Antibody edits against a bacterial heme oxygenase

The binder, an antibody Fv, covers a mostly helical surface of a bacterial mycobilin-producing heme oxygenase, along with neighboring loops and strands. All structures and binding effects here come from calculation rather than measurement.

Target sequence: MIVVHTRLPIKEEFQEQFLKHLQKRSHDELSAMEGFEGISILKPLTVPHMLPNNTFVIETKWKDLESFLGYTRSEAFKKSHENLPPQEWFAGAASVEVFEA

Starting Fv: VH: DVQLQESGPSLVKPSQTLSLTCSVTGDSNTFDNLSWIRKFPGNRLEYMGYVFFGNLAFYNPSLKSRISITRDTSKNQYYLDLNSVTTEDTATYYCANGVIDYWGQGTLVTVSA VL: DIVLTQSPATLSVTPGNSVSLSCRASQSVRKNLHWYQQKSHESPRLLIKYASTLESGIPSRFRGRGRGTRFRLSINSVETEDFGMYFCQQDKSSVITFGGGTKLEIK

Predicted structure:
Amino acid sequence: MIVVHTRLPIKEEFQEQFLKHLQKRSHDELSAMEGFEGISILKPLTVPHMLPNNTFVIETKWKDLESFLGYTRSEAFKKSHENLPPQEWFAGAASVEVFEA
Amino acid sequence: DVQLQESGPSLVKPSQTLSLTCSVTGDSNTFDNLSWIRKFPGNRLEYMGYVFFGNLAFYNPSLKSRISITRDTSKNQYYLDLNSVTTEDTATYYCANGVIDYWGQGTLVTVSA
Amino acid sequence: DIVLTQSPATLSVTPGNSVSLSCRASQSVRKNLHWYQQKSHESPRLLIKYASTLESGIPSRFRGRGRGTRFRLSINSVETEDFGMYFCQQDKSSVITFGGGTKLEIK
């Protein structure tokens, strides 16, 4: 199983708007992709006496690497990455990490 | 409409790095993948790889040790670097979008001593 | 790698006649096979996606059929602008591959 983390650092003042933006997005096209196994939105949590955390993580799960790579070449991928949030909402660069589980 | 245009040197010496740029115009607000594809003399096409999410790339295994595909989002430009070229890398190089439904005009690169 | 074998390598035809081009995959690509046209001094042009779906703006005389390992591109009543190279391409695998091409030329 392949787990993909899309890491999105968001300025504190925009985090509630960003969460609403993520929650209202449909993932019907994503759910129809071959080998798709799930999606989760991980909201940053600030814990006292730990370093501040401003990073949302969109976690997607896939049967195998080929399934994930097939998605990245698809119209569904292109469509789901249209209308990005304003650049001013971001506290830093977005990044992507890929894991085997 | 999106337009793709390749640019870079037309002649490269063996053992050097071939560096090409793909400039994208017409749709600056879409996060899309970009592919590099080359056509050898004799009409053989080879898919080289693509960059996605702006910083993660997948490469044809035959090129993996020599190839790098990157993006500069501030300039809406994508780059191909191919290291240690030989005369067998002589080809017309194309960039194309993620679903490969439109292509740049192509640029011929000759590798010759 | 998935090998795509196109046949014939060259096909000579008089305008007005119909032709059929073949693409065979070394293993199943299901419907993940696409057809491109490339005329002299032009970039490739997508004709058919997912084996049988005609791309917008492509004349209806082009048709794609097939699934699995055997695919065909048909051109009904070939026109003079149709001469050139035709390539199939699969993206079932992350190692995307193209066929060797069929040259369609005037007889």

H: and L: mark heavy- and light-chain residues, numbered sequentially along each chain; unprefixed residue numbers are the target's. Each mutant is built on, and compared with, the best design so far, called the incumbent.

1. Q: What follows from methionine in place of H:Phe53, glutamate for H:Asn97, threonine for H:Val99 and glutamine for L:Ser93? H:Phe53 lies against Phe68, Phe77 and Val96, and H:Val99 against Ser74 and Glu75; the others only graze the target. A: Predicted affinity is essentially unchanged, so the incumbent stays. H:Met53 keeps the same hydrophobic partners, suggesting that a ring is optional here, and H:Thr99 hydrogen-bonds to Glu75.

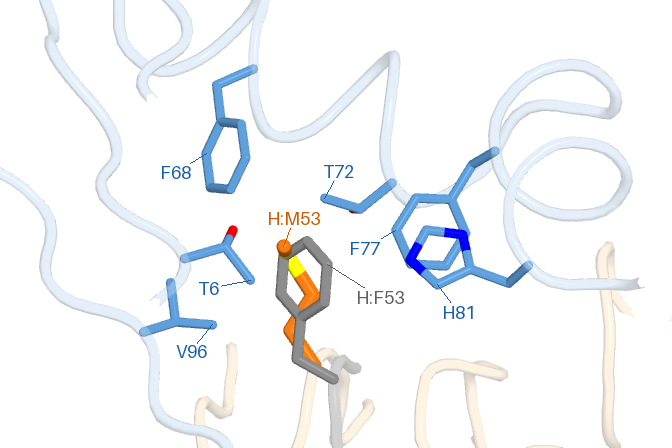
Methionine replaces H:Phe53 near Phe68, Phe77 and Val96, with the old side chain gray, the new one orange and target residues blue. Each close-up shows one of several predicted models, with close polar atoms joined by dashes; a bond that most other predictions lack is treated as absent in the text.

2. Q: H:Phe31 contacts Phe77 and His81, H:Tyr50 hydrogen-bonds to Thr72 and Leu69's backbone, and H:Phe52 rests on Phe68, Leu69 and Thr72. How do leucine, histidine and glutamine fare in their respective places? A: The calculation strongly disfavors them. No reliable pose emerges, so any explanation is tentative, but shrinking these aromatic residues together may strip away too much packing.

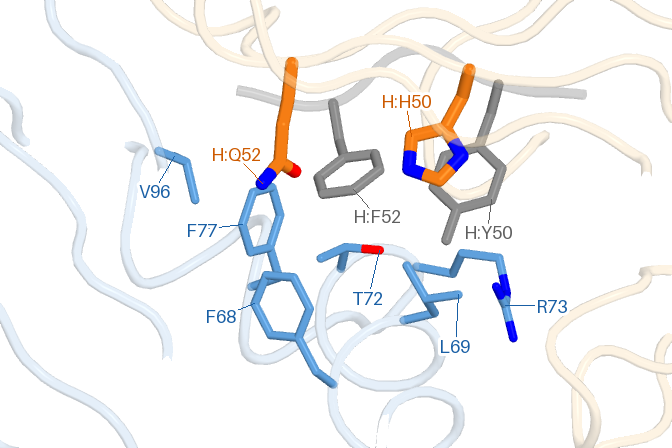
Glutamine replaces H:Phe52 and histidine H:Tyr50, near Phe68, Leu69 and Thr72.

3. Q: What about leucine in place of H:Thr30, glutamine for H:Phe53, isoleucine for H:Leu56 and proline for H:Asp101? H:Thr30 skims His81 and Glu82, H:Phe53 and H:Leu56 share Val96, and H:Asp101 sits near the like-charged Glu75. A: Predicted affinity falls, and the binding geometry is uncertain. Polar glutamine may suit the hydrophobic patch poorly, though proline could also distort CDR-H3.

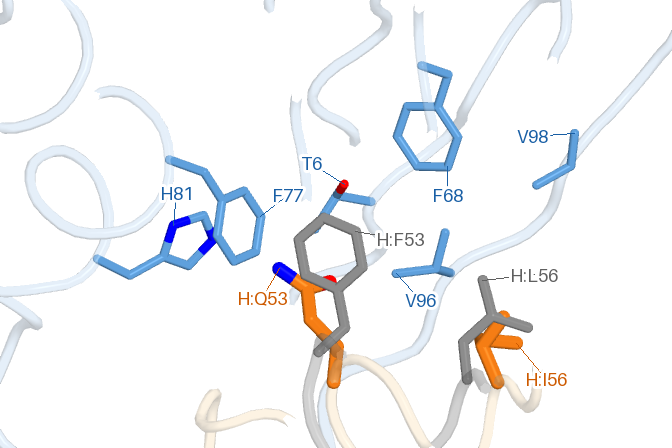
Glutamine replaces H:Phe53 and isoleucine H:Leu56, near Phe68, Phe77 and Val96.

4. Q: This mutant has valine in place of H:Thr30, tyrosine for H:Asn33, methionine for H:Phe52 and tyrosine for H:Phe53. H:Asn33 bonds to Thr72's backbone, and both phenylalanines touch Phe68. What happens? A: The modelled interaction holds about level, and the incumbent remains. H:Tyr53 hydrogen-bonds to His81 and H:Met52 meets Thr72 and Phe77, while H:Tyr33 trades the backbone bond for packing on Arg73. Gains and losses may cancel.

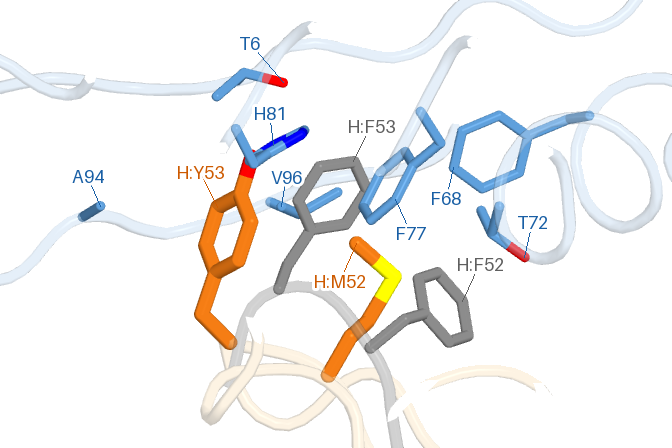
Tyrosine replaces H:Phe53 and methionine H:Phe52, near Thr72, Phe77 and His81.

5. Q: What comes of arginine in place of H:Thr30, valine for H:Phe58, arginine for L:Lys92 and glutamine for L:Ile96? H:Thr30 is peripheral, H:Phe58 covers Leu69, L:Lys92 pairs with Glu34, and L:Ile96 leans on Arg73. A: Predicted affinity rises sharply, and this mutant becomes the incumbent. L:Arg92 keeps the salt bridge and adds a backbone hydrogen bond to Arg73, H:Val58 still reaches Leu69, and L:Tyr50 now meets Glu75. H:Arg30 has no stable partner in this model, and L:Gln96 only brushes Arg73. These modest shifts do not fully explain the gain.

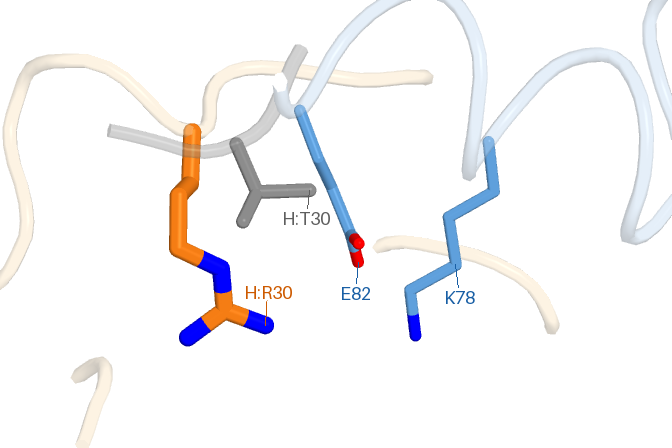
Arginine replaces H:Thr30, shown with Lys78 and Glu82.

6. Q: L:Arg30 and L:Arg92 form salt bridges with Glu34, H:Gly54 skirts Ala94 through Val96, and H:Leu56 touches Val96. What if tyrosine, tryptophan, alanine and lysine take their respective places? A: The modelled interaction gets much weaker. H:Ala54 adds packing and H:Lys56 bonds to Val96's backbone, but both salt bridges vanish. Neutral rings cannot balance Glu34's charge, a likely cost.

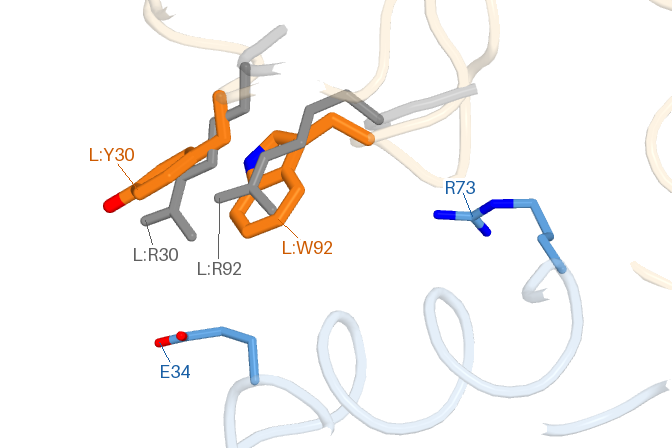
Tryptophan replaces L:Arg92 and tyrosine L:Arg30, near Glu34 and Arg73.

7. Q: How does tryptophan in place of H:Phe31 fare, with leucine for both H:Phe52 and H:Val99? In the incumbent, H:Phe31 only grazes His81, H:Phe52 contacts Phe68, Thr72 and Phe77, and H:Val99 brushes Arg73 and Glu75. A: The calculation favors this mutant, which takes over as incumbent. H:Trp31 nestles among Leu8, His81, Leu84, Phe90 and Ala94; H:Leu99 lies along Glu75 and Lys78; H:Leu52 retains only Thr72. The broad indole plausibly fills a hydrophobic hollow, though its contribution is not isolated.

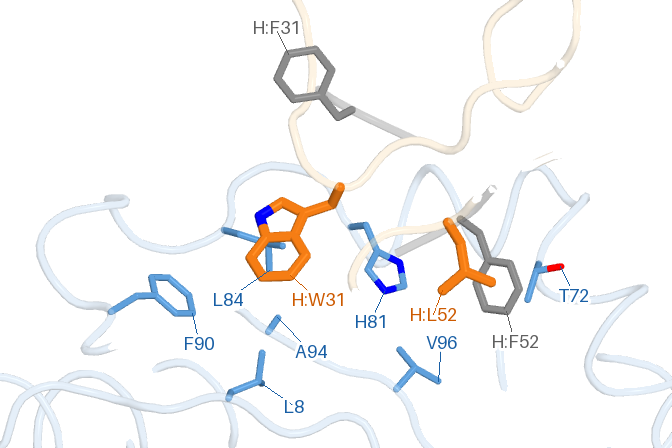
Tryptophan replaces H:Phe31 and leucine H:Phe52, near Thr72, His81, Leu84 and Phe90, with the old binder overlaid on the new pose.

8. Q: Next come phenylalanine in place of H:Gly54, isoleucine for H:Leu99 and phenylalanine for L:Tyr50. The glycine lies beside Ala94 through Val96, and the others touch Glu75. What is the result? A: Predicted affinity falls steeply. H:Phe54 contacts that strand, but H:Phe53 loses Thr6 and Val96, H:Trp31 loses Ala94, and H:Ile99 lacks the Lys78 contact. Bulk at H:54 may displace its neighbors.

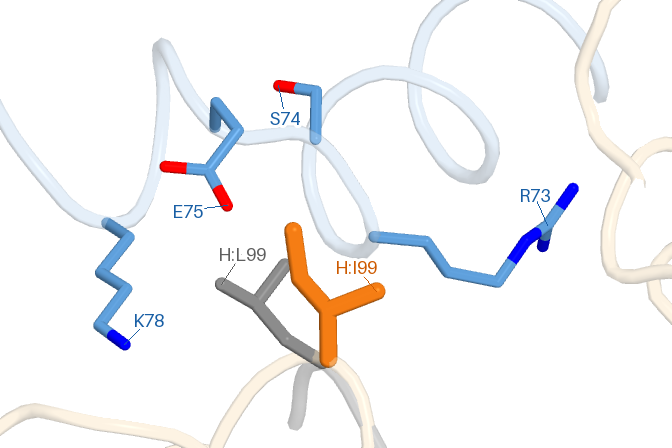
Isoleucine replaces H:Leu99, near Glu75 and Lys78.

9. Q: In the incumbent, H:Arg30 hydrogen-bonds to Gln87 and Pro85's backbone, H:Val58 touches Leu69, L:Arg30 pairs with Glu34, and framework L:Lys49 pairs with Glu75. What do lysine, leucine, glutamine and arginine do in their respective places? A: They are heavily disfavored by the calculation. H:Leu58 keeps Leu69, but those hydrogen bonds and salt bridges disappear. Preserving charge, as at H:30 and L:49, apparently need not preserve bonding geometry.

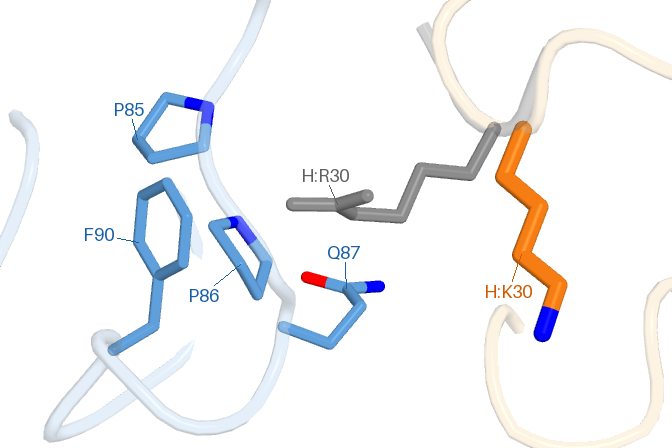
Lysine replaces H:Arg30, near Pro85 and Gln87.

10. Q: Consider leucine in place of H:Asn33, phenylalanine for H:Tyr50, and isoleucine for both H:Leu99 and L:Tyr50. The first two hydrogen-bond to Thr72, and the others touch Glu75. How does the interface respond? A: The modelled interaction gets weaker. H:Leu33 merely packs against Thr72, H:Phe50 hardly reaches the target, and neither isoleucine holds Glu75. Removing the amide and hydroxyl that bond to Thr72 probably contributes.

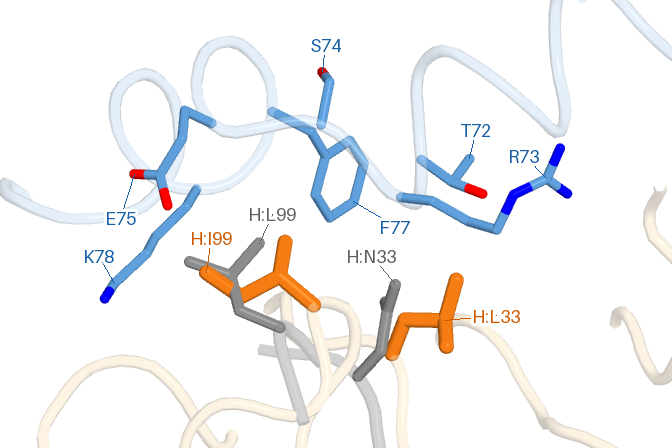
Isoleucine replaces H:Leu99 and leucine H:Asn33, near Thr72, Arg73 and Lys78.

11. Q: What about arginine in place of H:Val58, which touches Leu69, and histidine for both H:Leu99 and L:Tyr50, which touch Glu75? A: Predicted affinity falls a long way. H:Arg58 gains a salt bridge with Glu66, and H:His99 bonds to the backbone of Arg73 and Ser74. However, H:Trp31 loses Phe90 and H:Asn29 loses its bond to His81, so the new polar contacts may come at the expense of CDR-H1's fit.

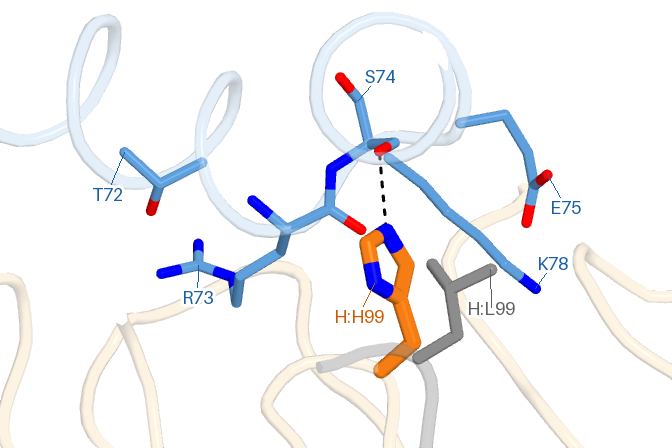
Histidine replaces H:Leu99, near Arg73, Ser74 and Lys78.

12. Q: H:Asn33 bonds to Thr72's backbone, H:Gly54 borders the Ala94 strand, and L:Gln96 rests on Arg73. What follows from glutamine, leucine and glutamate in their respective places? A: The modelled interaction becomes far weaker, although L:Glu96 forms a salt bridge with Arg73. H:Gln33 misses the backbone bond, and H:Leu54 presses on the strand while H:Phe53 loses Thr6. Crowding at H:54 is again a suspect.

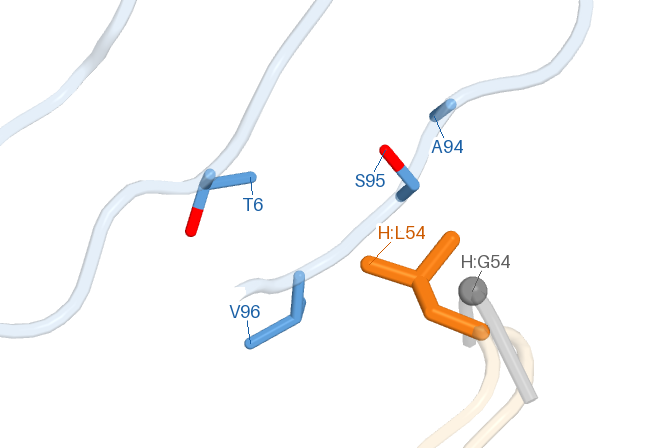
Leucine replaces H:Gly54, beside Ala94, Ser95 and Val96.

13. Q: This mutant carries phenylalanine in place of both H:Asn29 and H:Trp31, isoleucine for H:Arg30 and proline for H:Leu99. The old residues respectively bond to His81's backbone, fill the Leu8 hollow, bond to Pro85 and Gln87, and contact Glu75 and Lys78. How does it fare? A: The calculation disfavors it. Those hydrogen bonds go, H:Phe31 falls short of Leu8 and Ala94, and H:Pro99 keeps only Lys78. Both polar anchoring and ring size may matter in CDR-H1.

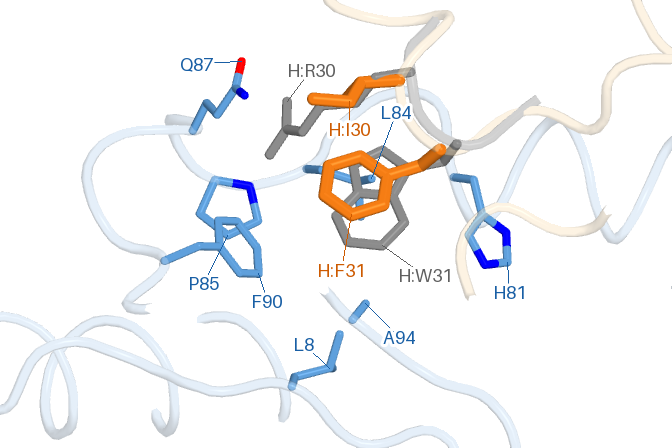
Phenylalanine replaces H:Trp31 and isoleucine H:Arg30, near Leu8, Gln87 and Phe90.

14. Q: What results from phenylalanine in place of H:Trp31, serine for H:Tyr50, leucine for H:Gly54 and glutamate for H:Asp101? H:Trp31 occupies the hollow, H:Tyr50 engages Thr72 and Arg73, and the others lightly touch the Ala94 strand and Lys78, respectively. A: Predicted affinity falls markedly. H:Glu101 pairs with Lys78 and H:Leu54 meets the strand, but H:Phe31 keeps only Leu84 and H:Ser50 loses touch. Serine's hydroxyl probably cannot reach Thr72.

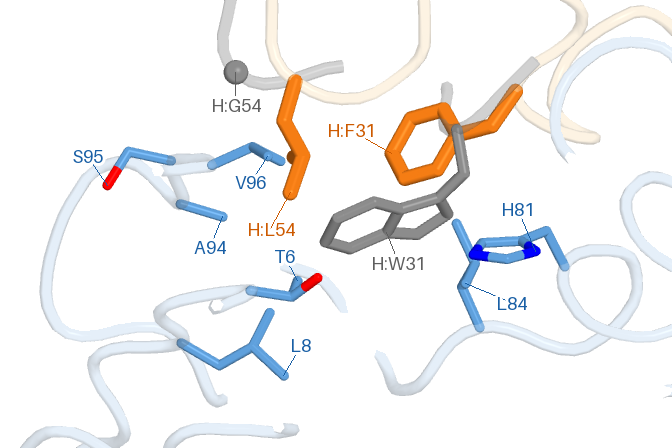
Phenylalanine replaces H:Trp31 and leucine H:Gly54, near Leu84, Ala94 and Val96.

15. Q: H:Asn29 and L:Asp91 make backbone hydrogen bonds with His81 and Arg73, respectively; L:Arg92 pairs with Glu34, and L:Gln96 touches Arg73. What if tyrosine, serine, lysine and isoleucine take their places, in that order? A: The modelled interaction weakens. L:Ile96 still contacts Arg73, but the loss of both hydrogen bonds and the salt bridge is a likely cost. Lysine reached Glu34 in the starting design, so its reach seems to depend on context.

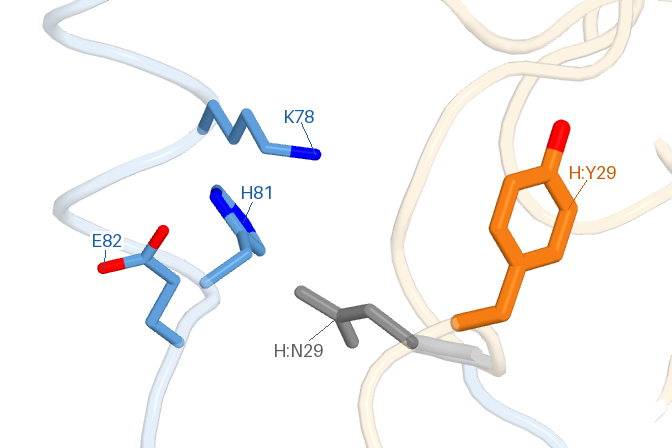
Tyrosine replaces H:Asn29, near Lys78, His81 and Glu82.

The overall best is mutant 7, which also carries the edits of mutant 5. Its interface is confidently modelled, and its predicted affinity is far above the starting design's.

Final Fv: VH: DVQLQESGPSLVKPSQTLSLTCSVTGDSNRWDNLSWIRKFPGNRLEYMGYVLFGNLAVYNPSLKSRISITRDTSKNQYYLDLNSVTTEDTATYYCANGLIDYWGQGTLVTVSA VL: DIVLTQSPATLSVTPGNSVSLSCRASQSVRKNLHWYQQKSHESPRLLIKYASTLESGIPSRFRGRGRGTRFRLSINSVETEDFGMYFCQQDRSSVQTFGGGTKLEIK

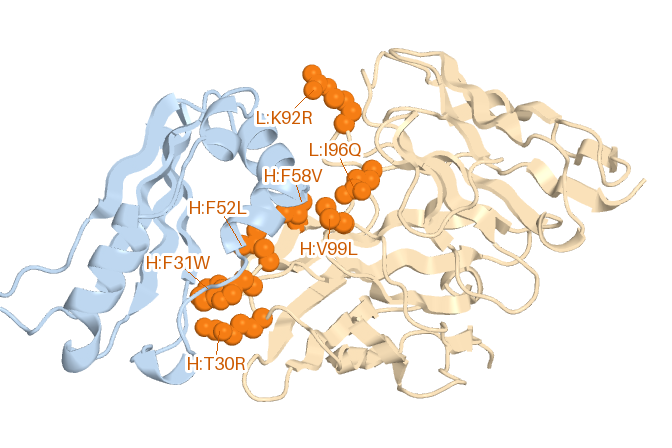
The final complex shows the target in pale blue, the binder in pale orange and side chains changed from the start as orange spheres.

What does this target want? As inferred from grouped edits, the predictions favor tryptophan at H:31 for the Leu8, Leu84 and Phe90 hollow, a large, mostly nonpolar residue at H:53 for Phe77 and Val96, and aliphatic packing from H:Leu52, H:Val58 and H:Leu99 along the helices. Around these, they favor hydrogen bonds from H:Asn29 to His81, H:Arg30 to Pro85 and Gln87, and H:Tyr50 and H:Asn33 to Thr72. On the light chain, L:Arg30 and L:Arg92 supply positive charge for Glu34, as L:Lys49 does for Glu75.

The predictions argue against enlarging H:Gly54, replacing H:Tyr50 or removing the charges facing Glu34, since every mutant doing so scores lower. They also warn against trading established packing and hydrogen bonds for a new salt bridge.